Substitutions in a minibinder against a phage tail assembly protein

The site on this phage tail assembly protein from Bacillota poses a mixed chemical problem. Its helices and strands present aromatic and aliphatic side chains beside charged groups and exposed backbone, so a binder must cover nonpolar surface without stranding the polar atoms around it. The structures and outcomes described here all come from computation, and none from experiment.

Target sequence: MENKKIIKIEDAKNTEKKDPTEKYTILNYKLTKPVTFEDKEYKELTLDFGSLTGIDAIAIEEEMEAMNLYAMAPETSRAYQIRMAARAGGFPYQLTEKISFRDFTRLANAARNFLVGQEL

The starting design is a helical minibinder of 71 residues: SLRELMESMQETIIDLLERIEGVASKASSDEQQRALDLANDLKNAYFLDFDPAEFRRIADELDAYLTELES

Computed backbone of the complex, before any changes:
Amino acid sequence: MENKKIIKIEDAKNTEKKDPTEKYTILNYKLTKPVTFEDKEYKELTLDFGSLTGIDAIAIEEEMEAMNLYAMAPETSRAYQIRMAARAGGFPYQLTEKISFRDFTRLANAARNFLVGQEL
Amino acid sequence: SLRELMESMQETIIDLLERIEGVASKASSDEQQRALDLANDLKNAYFLDFDPAEFRRIADELDAYLTELES
């Protein structure tokens, strides 16, 4: 039986100053051409990779498993990376099937570079 | 090394974002937006294209602009 832990206040101060790193991984990305999906036109996406958590990681793996897709590592899997971009942008995965090959590649690249950058 | 280059580019983005925040109280709305647009272009050069030459060009432009605003 563990003793009651004394929790030190490490972030006790409710900072009113925003941490610049919170904006580091927020991107505005203009599609090479607009895409319409479910009666909504997408011209530009806002991607917030910093908002992703372990819940998103698990959801991506569950989505891929349901499609019989298995990644050896997230940083080597376009299927994983494009699902990261969809979650970071809050848009339906099916949009990624409609965008141009160039847009797909760039969105997947952004997710990969976020992953690799987090390991530095 | 590639690792060192990526770390340097990340630090550059973060440092320039901090400087944008630092001039917010004295920059006009248009000046702030221009700095933010350059910062977005800088992030795109890192994240989307991983293009160090383009990254440096944009970083230099943003640095010069911020230096003007800070003076």

Each round modifies the running best and is compared with it. Substitutions are always in the binder, and target residues are identified as such.

The first round tests A39I in helix 2, where the alanine has no steady contact with the target. Introduced into the starting design, A39I produces a predicted loss in binding. The isoleucine makes no steady contact either, so the contacts do not explain the result.

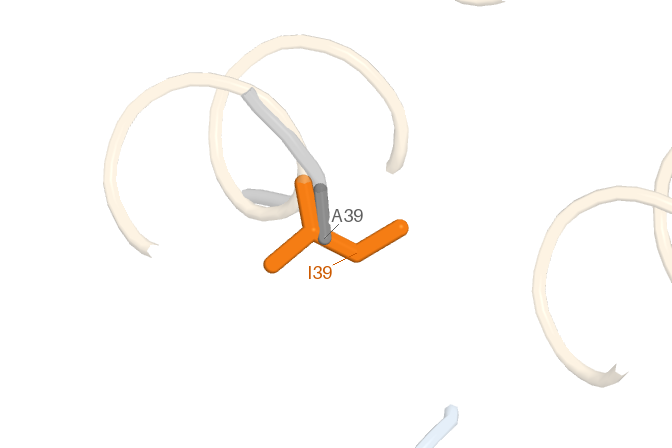
A39I, with no target residue near enough to draw; in the close-ups the old side chain is gray, the new one orange and target residues blue. Dashes in these pictures mark polar contacts in a single prediction; the text goes by what most predictions agree on, which may be fewer bonds.

Round 2 tests L48R in helix 2. The leucine rests against target Y29 and R106, and its backbone hydrogen-bonds to target N109. L48R yields a looser binder in the prediction. The arginine keeps both side-chain contacts but loses the hydrogen bond, and it probably pays for placing a positive charge beside target R106. Elsewhere, binder N44 gains contact with target L27, while helix 1 loses its contacts with target P20 and T21.

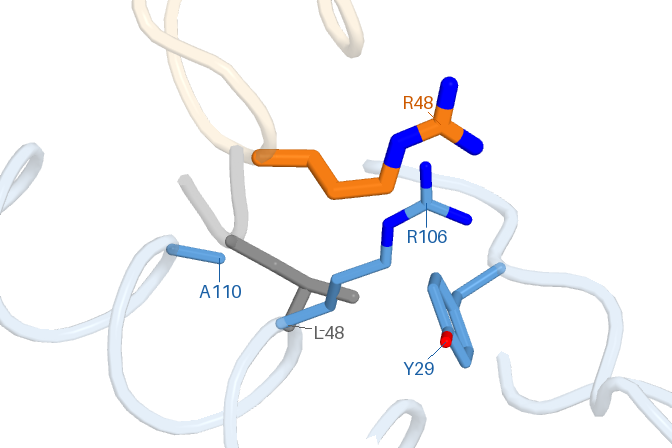
L48R beside target Y29, R106 and A110.

Round 3 tests E18L in helix 1, where the glutamate lies against target P20. As far as predicted binding goes, E18L is neutral and is not kept. Leucine touches the same proline and nothing more, suggesting that this contact does not depend on charge.

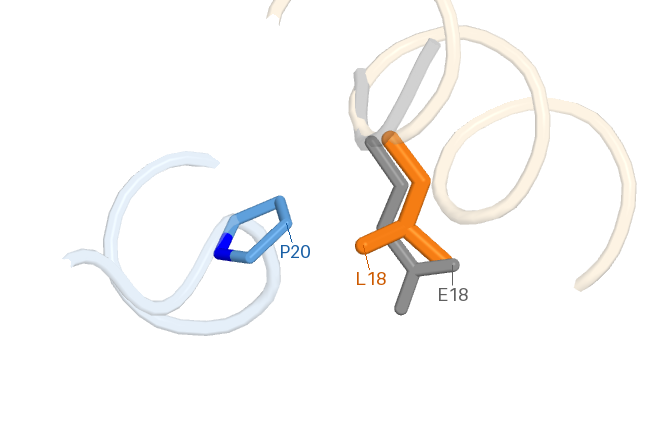
E18L beside target P20.

Round 4 combines E7A+L17A+Y46F. In helix 1, E7 contacts target L120 and L17 contacts target K23 and Y24; in helix 2, Y46 only grazes target Y24, N113 and G117. The modelled interaction suffers greatly, and the variant cannot be placed reliably on the target. Removing the leucine's cover from target Y24 is a plausible cause, though this round does not separate the three substitutions.

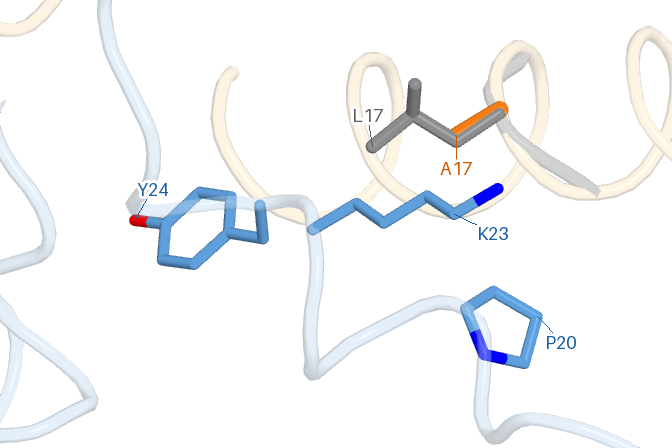
L17A near target P20, K23 and Y24, with the variant overlaid on the earlier design's pose.

Round 5 tests K43E in helix 2. The lysine hydrogen-bonds to the backbone of target K23 and I26 and lies along target Y24 and L27. If K43E is applied, binding is predicted to fall sharply, with no dependable arrangement of the complex. A lysine ammonium group can donate hydrogen bonds to backbone carbonyls, whereas the shorter, negative glutamate cannot and would likely be repelled by them.

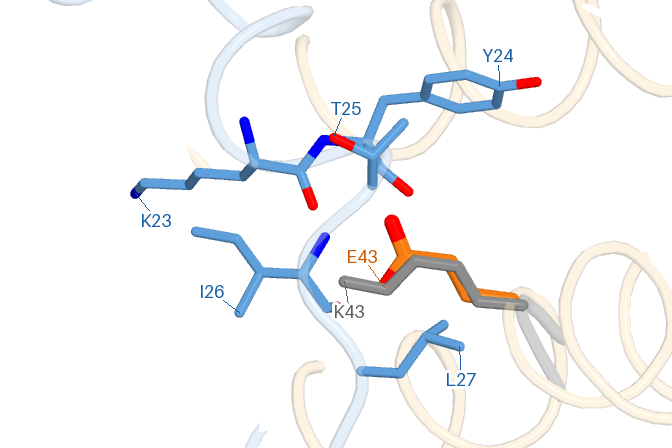
K43E near target K23, Y24, T25, I26 and L27, overlaid on the earlier design's pose.

Round 6 combines E21G+Y46D+F47Y. Binder E21, in helix 1, brushes target K18 and P20, and Y46 is similarly peripheral. F47, in helix 2, sits among target Y24, T25, L27, A110, N113 and F114, with backbone hydrogen bonds to target A110 and N113. The combination produces a large predicted loss in binding and leaves the binder's position uncertain. Burying a hydroxyl in the phenylalanine's pocket could be costly, but so could a helix-weakening glycine or the new aspartate.

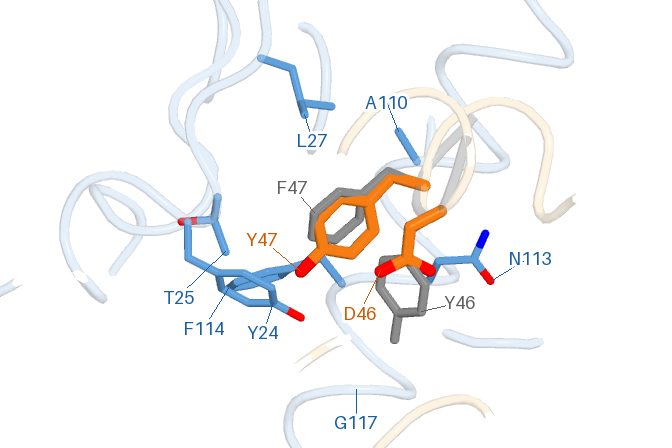
F47Y and Y46D near target Y24, T25, L27, A110, N113, F114 and G117, overlaid on the earlier design's pose.

Round 7 tests L48M, again replacing the leucine that touches target Y29, R106 and N109. L48M yields a tighter predicted binder, which becomes the running best. The methionine retains target Y29 and R106 and also reaches target L27, L47, L107 and A110. Its flexible, unbranched chain appears to enter a hydrophobic pocket that leucine only borders. That seems to outweigh losing the hydrogen bond to target N109 and the contact between binder I14 and target T21.

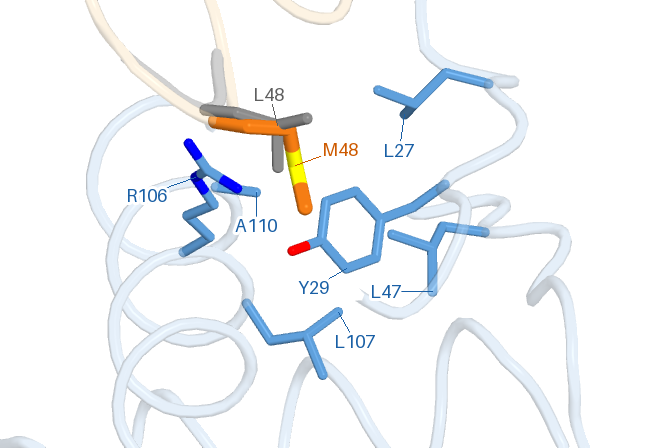
L48M among target L27, Y29, L47, R106, L107 and A110.

Round 8 combines E7A+E21D+A53P. E7 touches target L120, E21 now forms a salt bridge with target K23, and A53 in helix 3 has no steady target contact. For predicted binding, the combination is beneficial, and all three substitutions are carried forward. A7 scarcely reaches target L120, D21 preserves the salt bridge, and P53 stays off the interface. Binder R3 gains a hydrogen bond to the backbone of target E119, and I14 regains target T21. Helix 1 may be better seated, but no single substitution can be credited.

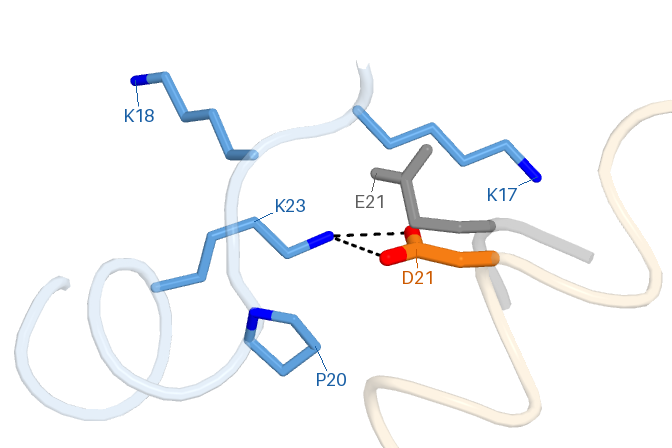
E21D near target K17, K18, P20 and K23.

Round 9 repeats E18L on the new running best, where the glutamate still touches target P20. The predicted interaction is essentially unaffected, and E18 stays. Leucine again makes just the same contact, so extra hydrophobicity seems to offer little at this edge.

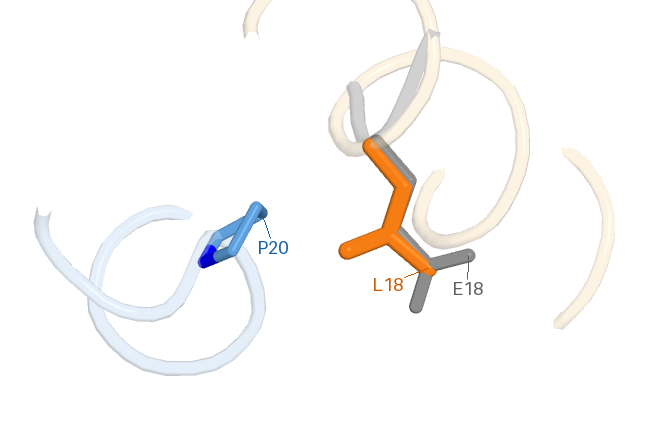
E18L next to target P20.

Round 10 tests M6R in helix 1, where the methionine leans on target V116. With M6R applied, binding is expected to stay about flat, and M6 is retained. The arginine keeps that contact and adds a hydrogen bond to target N113, but it approaches the like charge of target R112, and binder R3 loses its bond to target E119. These effects may cancel.

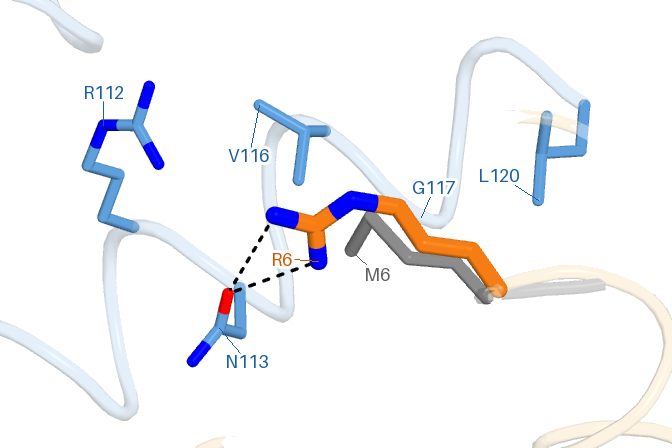
M6R near target R112, N113, V116, G117 and L120.

Round 11 combines D21R+M48Q+F50D. D21 pairs with target K23, M48 occupies the hydrophobic pocket, and F50, in a loop, lightly touches target N113. Together they produce a large loss in predicted binding, and no credible complex emerges. Arginine would turn a salt bridge into repulsion, glutamine would bring an amide into nonpolar surroundings, and aspartate removes a ring that may support the binder's fold. Their separate costs are unknown.

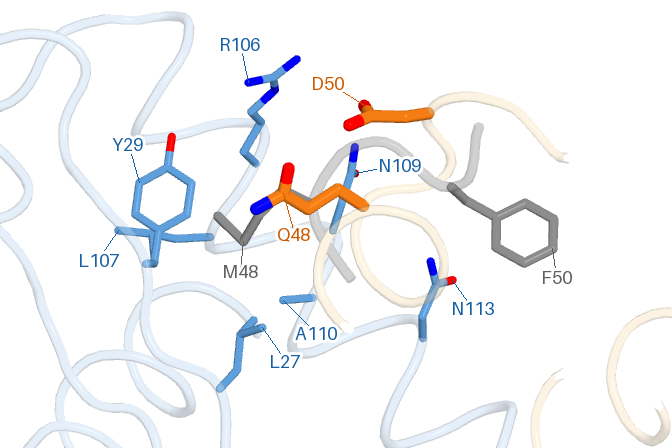
M48Q and F50D near target L27, Y29, R106, L107, N109, A110 and N113.

Round 12 combines R3G+S29E+N44I. R3, in helix 1, bonds to the backbone of target E119 and touches target L120. In helix 2, S29 has no steady contact, and N44 now hydrogen-bonds to the backbone of target N28. The result is predicted to bind about as well as the running best and is not adopted. G3 and I44 only skim the target, E29 makes no steady contact, and M48 loses touch with target L47. The two lost hydrogen bonds appear dispensable, unless the substitutions offset one another.

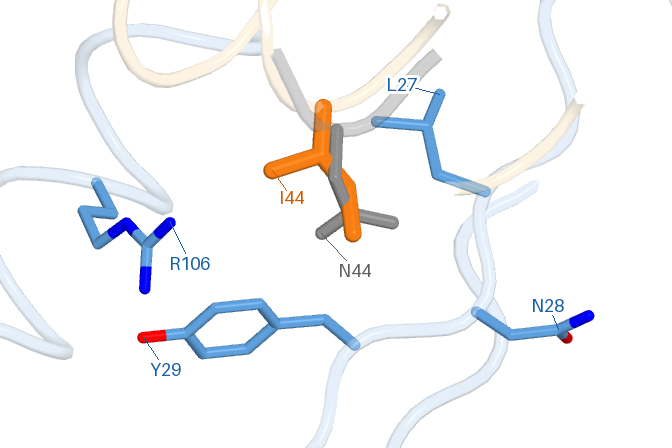
N44I near target L27, N28, Y29 and R106.

Round 13 tests the reversion M48L, removing the methionine that spans target L27, Y29, L47, R106, L107 and A110. In the prediction, M48L is detrimental to binding. Leucine recovers the backbone bond to target N109 but otherwise touches only target Y29 and R106. This mirrors round 7 and supports the value of reaching into the pocket.

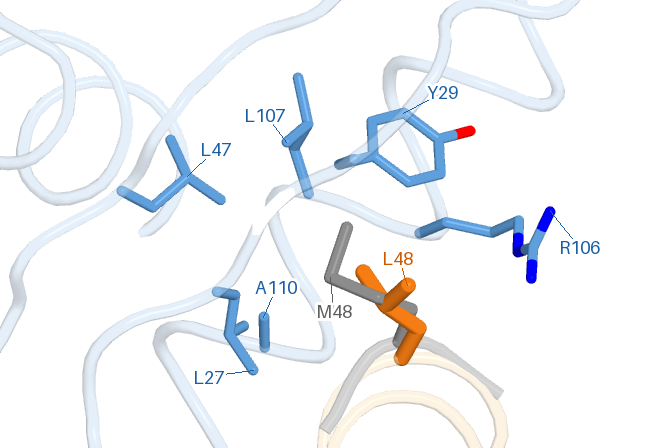
M48L among target L27, Y29, L47, R106, L107 and A110.

Round 14 tests M48W at the same pocket-filling methionine. The computed interaction suffers severely. Tryptophan touches all the same residues, and its backbone bonds to target N109, but helix 1 rearranges its contacts. Binder R3 trades target E119 and L120 for V116, Q10 moves its backbone-directed bond from target G117 to N113, and M6 gains target N113. The rigid indole may be too bulky to fit without displacing the binder, so touching the pocket's residues is apparently not enough.

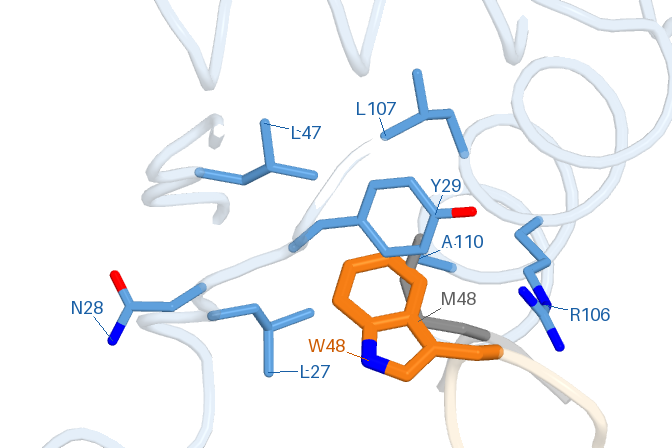
M48W among target L27, N28, Y29, L47, R106, L107 and A110.

Round 15 tests M48N, once more replacing the methionine in the pocket. If M48N is applied, predicted binding goes down. The asparagine touches target Y29 and hydrogen-bonds to the backbone of target R106, while its own backbone bonds to target N109. Short and polar, it leaves the pocket's leucines uncovered, and the hydrogen bonds apparently do not compensate.

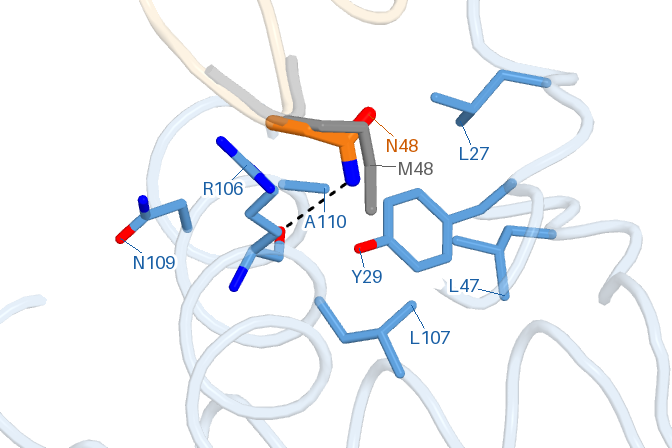
M48N near target L27, Y29, L47, R106, L107, N109 and A110.

Round 16 tests N40Q in helix 2, where the asparagine rests on target N28 and hydrogen-bonds to its backbone. N40Q produces a predicted loss in binding. Glutamine still bonds to target N28, but no longer to its backbone. Binder F47 loses target T25, and M48 loses target L47 and L107, suggesting that the extra methylene shifts helix 2 out of its closest fit.

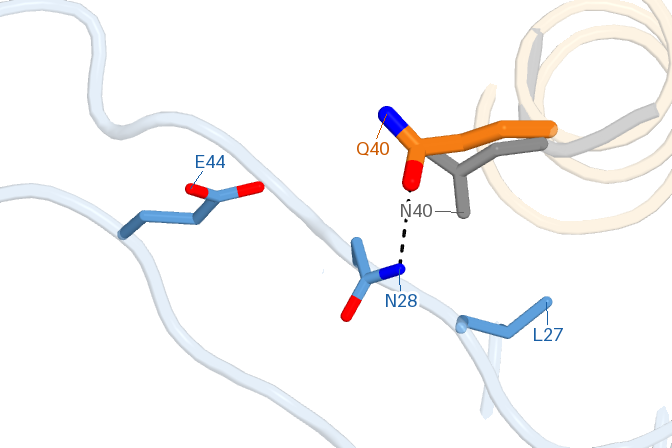
N40Q near target L27, N28 and E44.

Round 17 combines Q10Y+K43W+F47V. Q10, in helix 1, lies against target Y24 and hydrogen-bonds to it and to the backbone of target G117. K43 bonds to the backbone of target K23 and I26, and F47 fills the pocket between target Y24 and F114. The combination yields a far looser predicted binder with no well-defined placement. The two large rings probably cannot reproduce the hydrogen bonds, and valine would leave a cavity, but the loss cannot be assigned to any one of them.

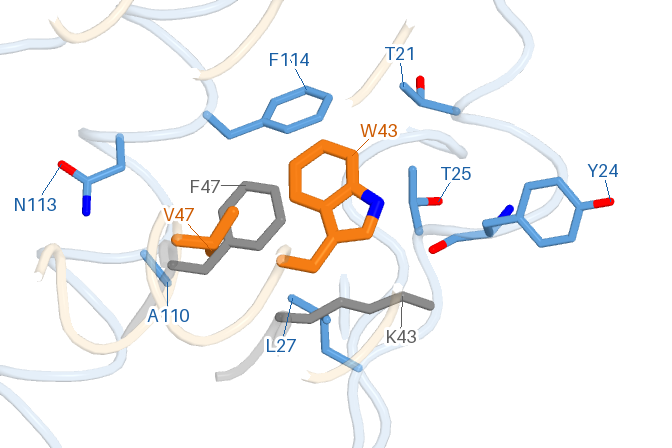
F47V and K43W near target T21, Y24, T25, L27, A110, N113 and F114.

The best design overall is that of round 8, carrying E7A+E21D+L48M+A53P. It is predicted to bind far better than the start, with a confidently modelled interface.

Final sequence: SLRELMASMQETIIDLLERIDGVASKASSDEQQRALDLANDLKNAYFMDFDPPEFRRIADELDAYLTELES

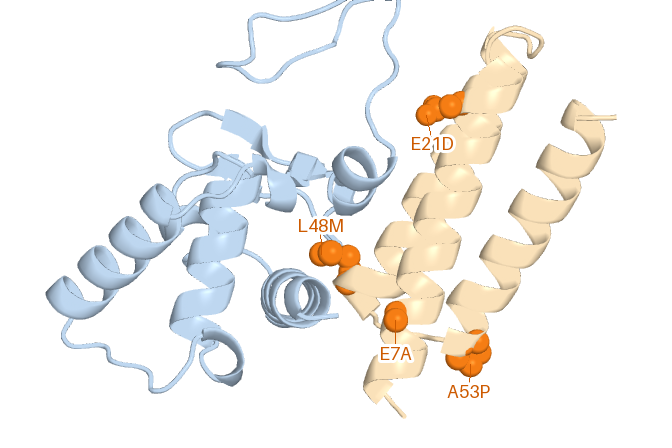
The final complex, with the target pale blue, the binder pale orange and side chains that differ from the start as orange spheres.

The predictions favor a binder whose helix 2 combines hydrophobic packing with hydrogen bonds to the target's backbone. Position 48 does best with a flexible, unbranched, nonpolar methionine, ahead of leucine, asparagine, arginine or tryptophan. Position 43 favors lysine over an acid, and position 40 favors asparagine over the longer glutamine. F47 fills the neighboring pocket, while Q10, I13, I14 and L17 surround target Y24. These are sensible to preserve, although F47, Q10 and L17 were changed only in combinations and I13 and I14 not at all. Acids at binder positions 21 and 49 complement target K23 and R106, and positions 6 and 18, and probably 3, 7 and 44, are more tolerant. The predictions argue against positive charge near target R106, oversized or polar side chains in the methionine's pocket, and isoleucine at position 39.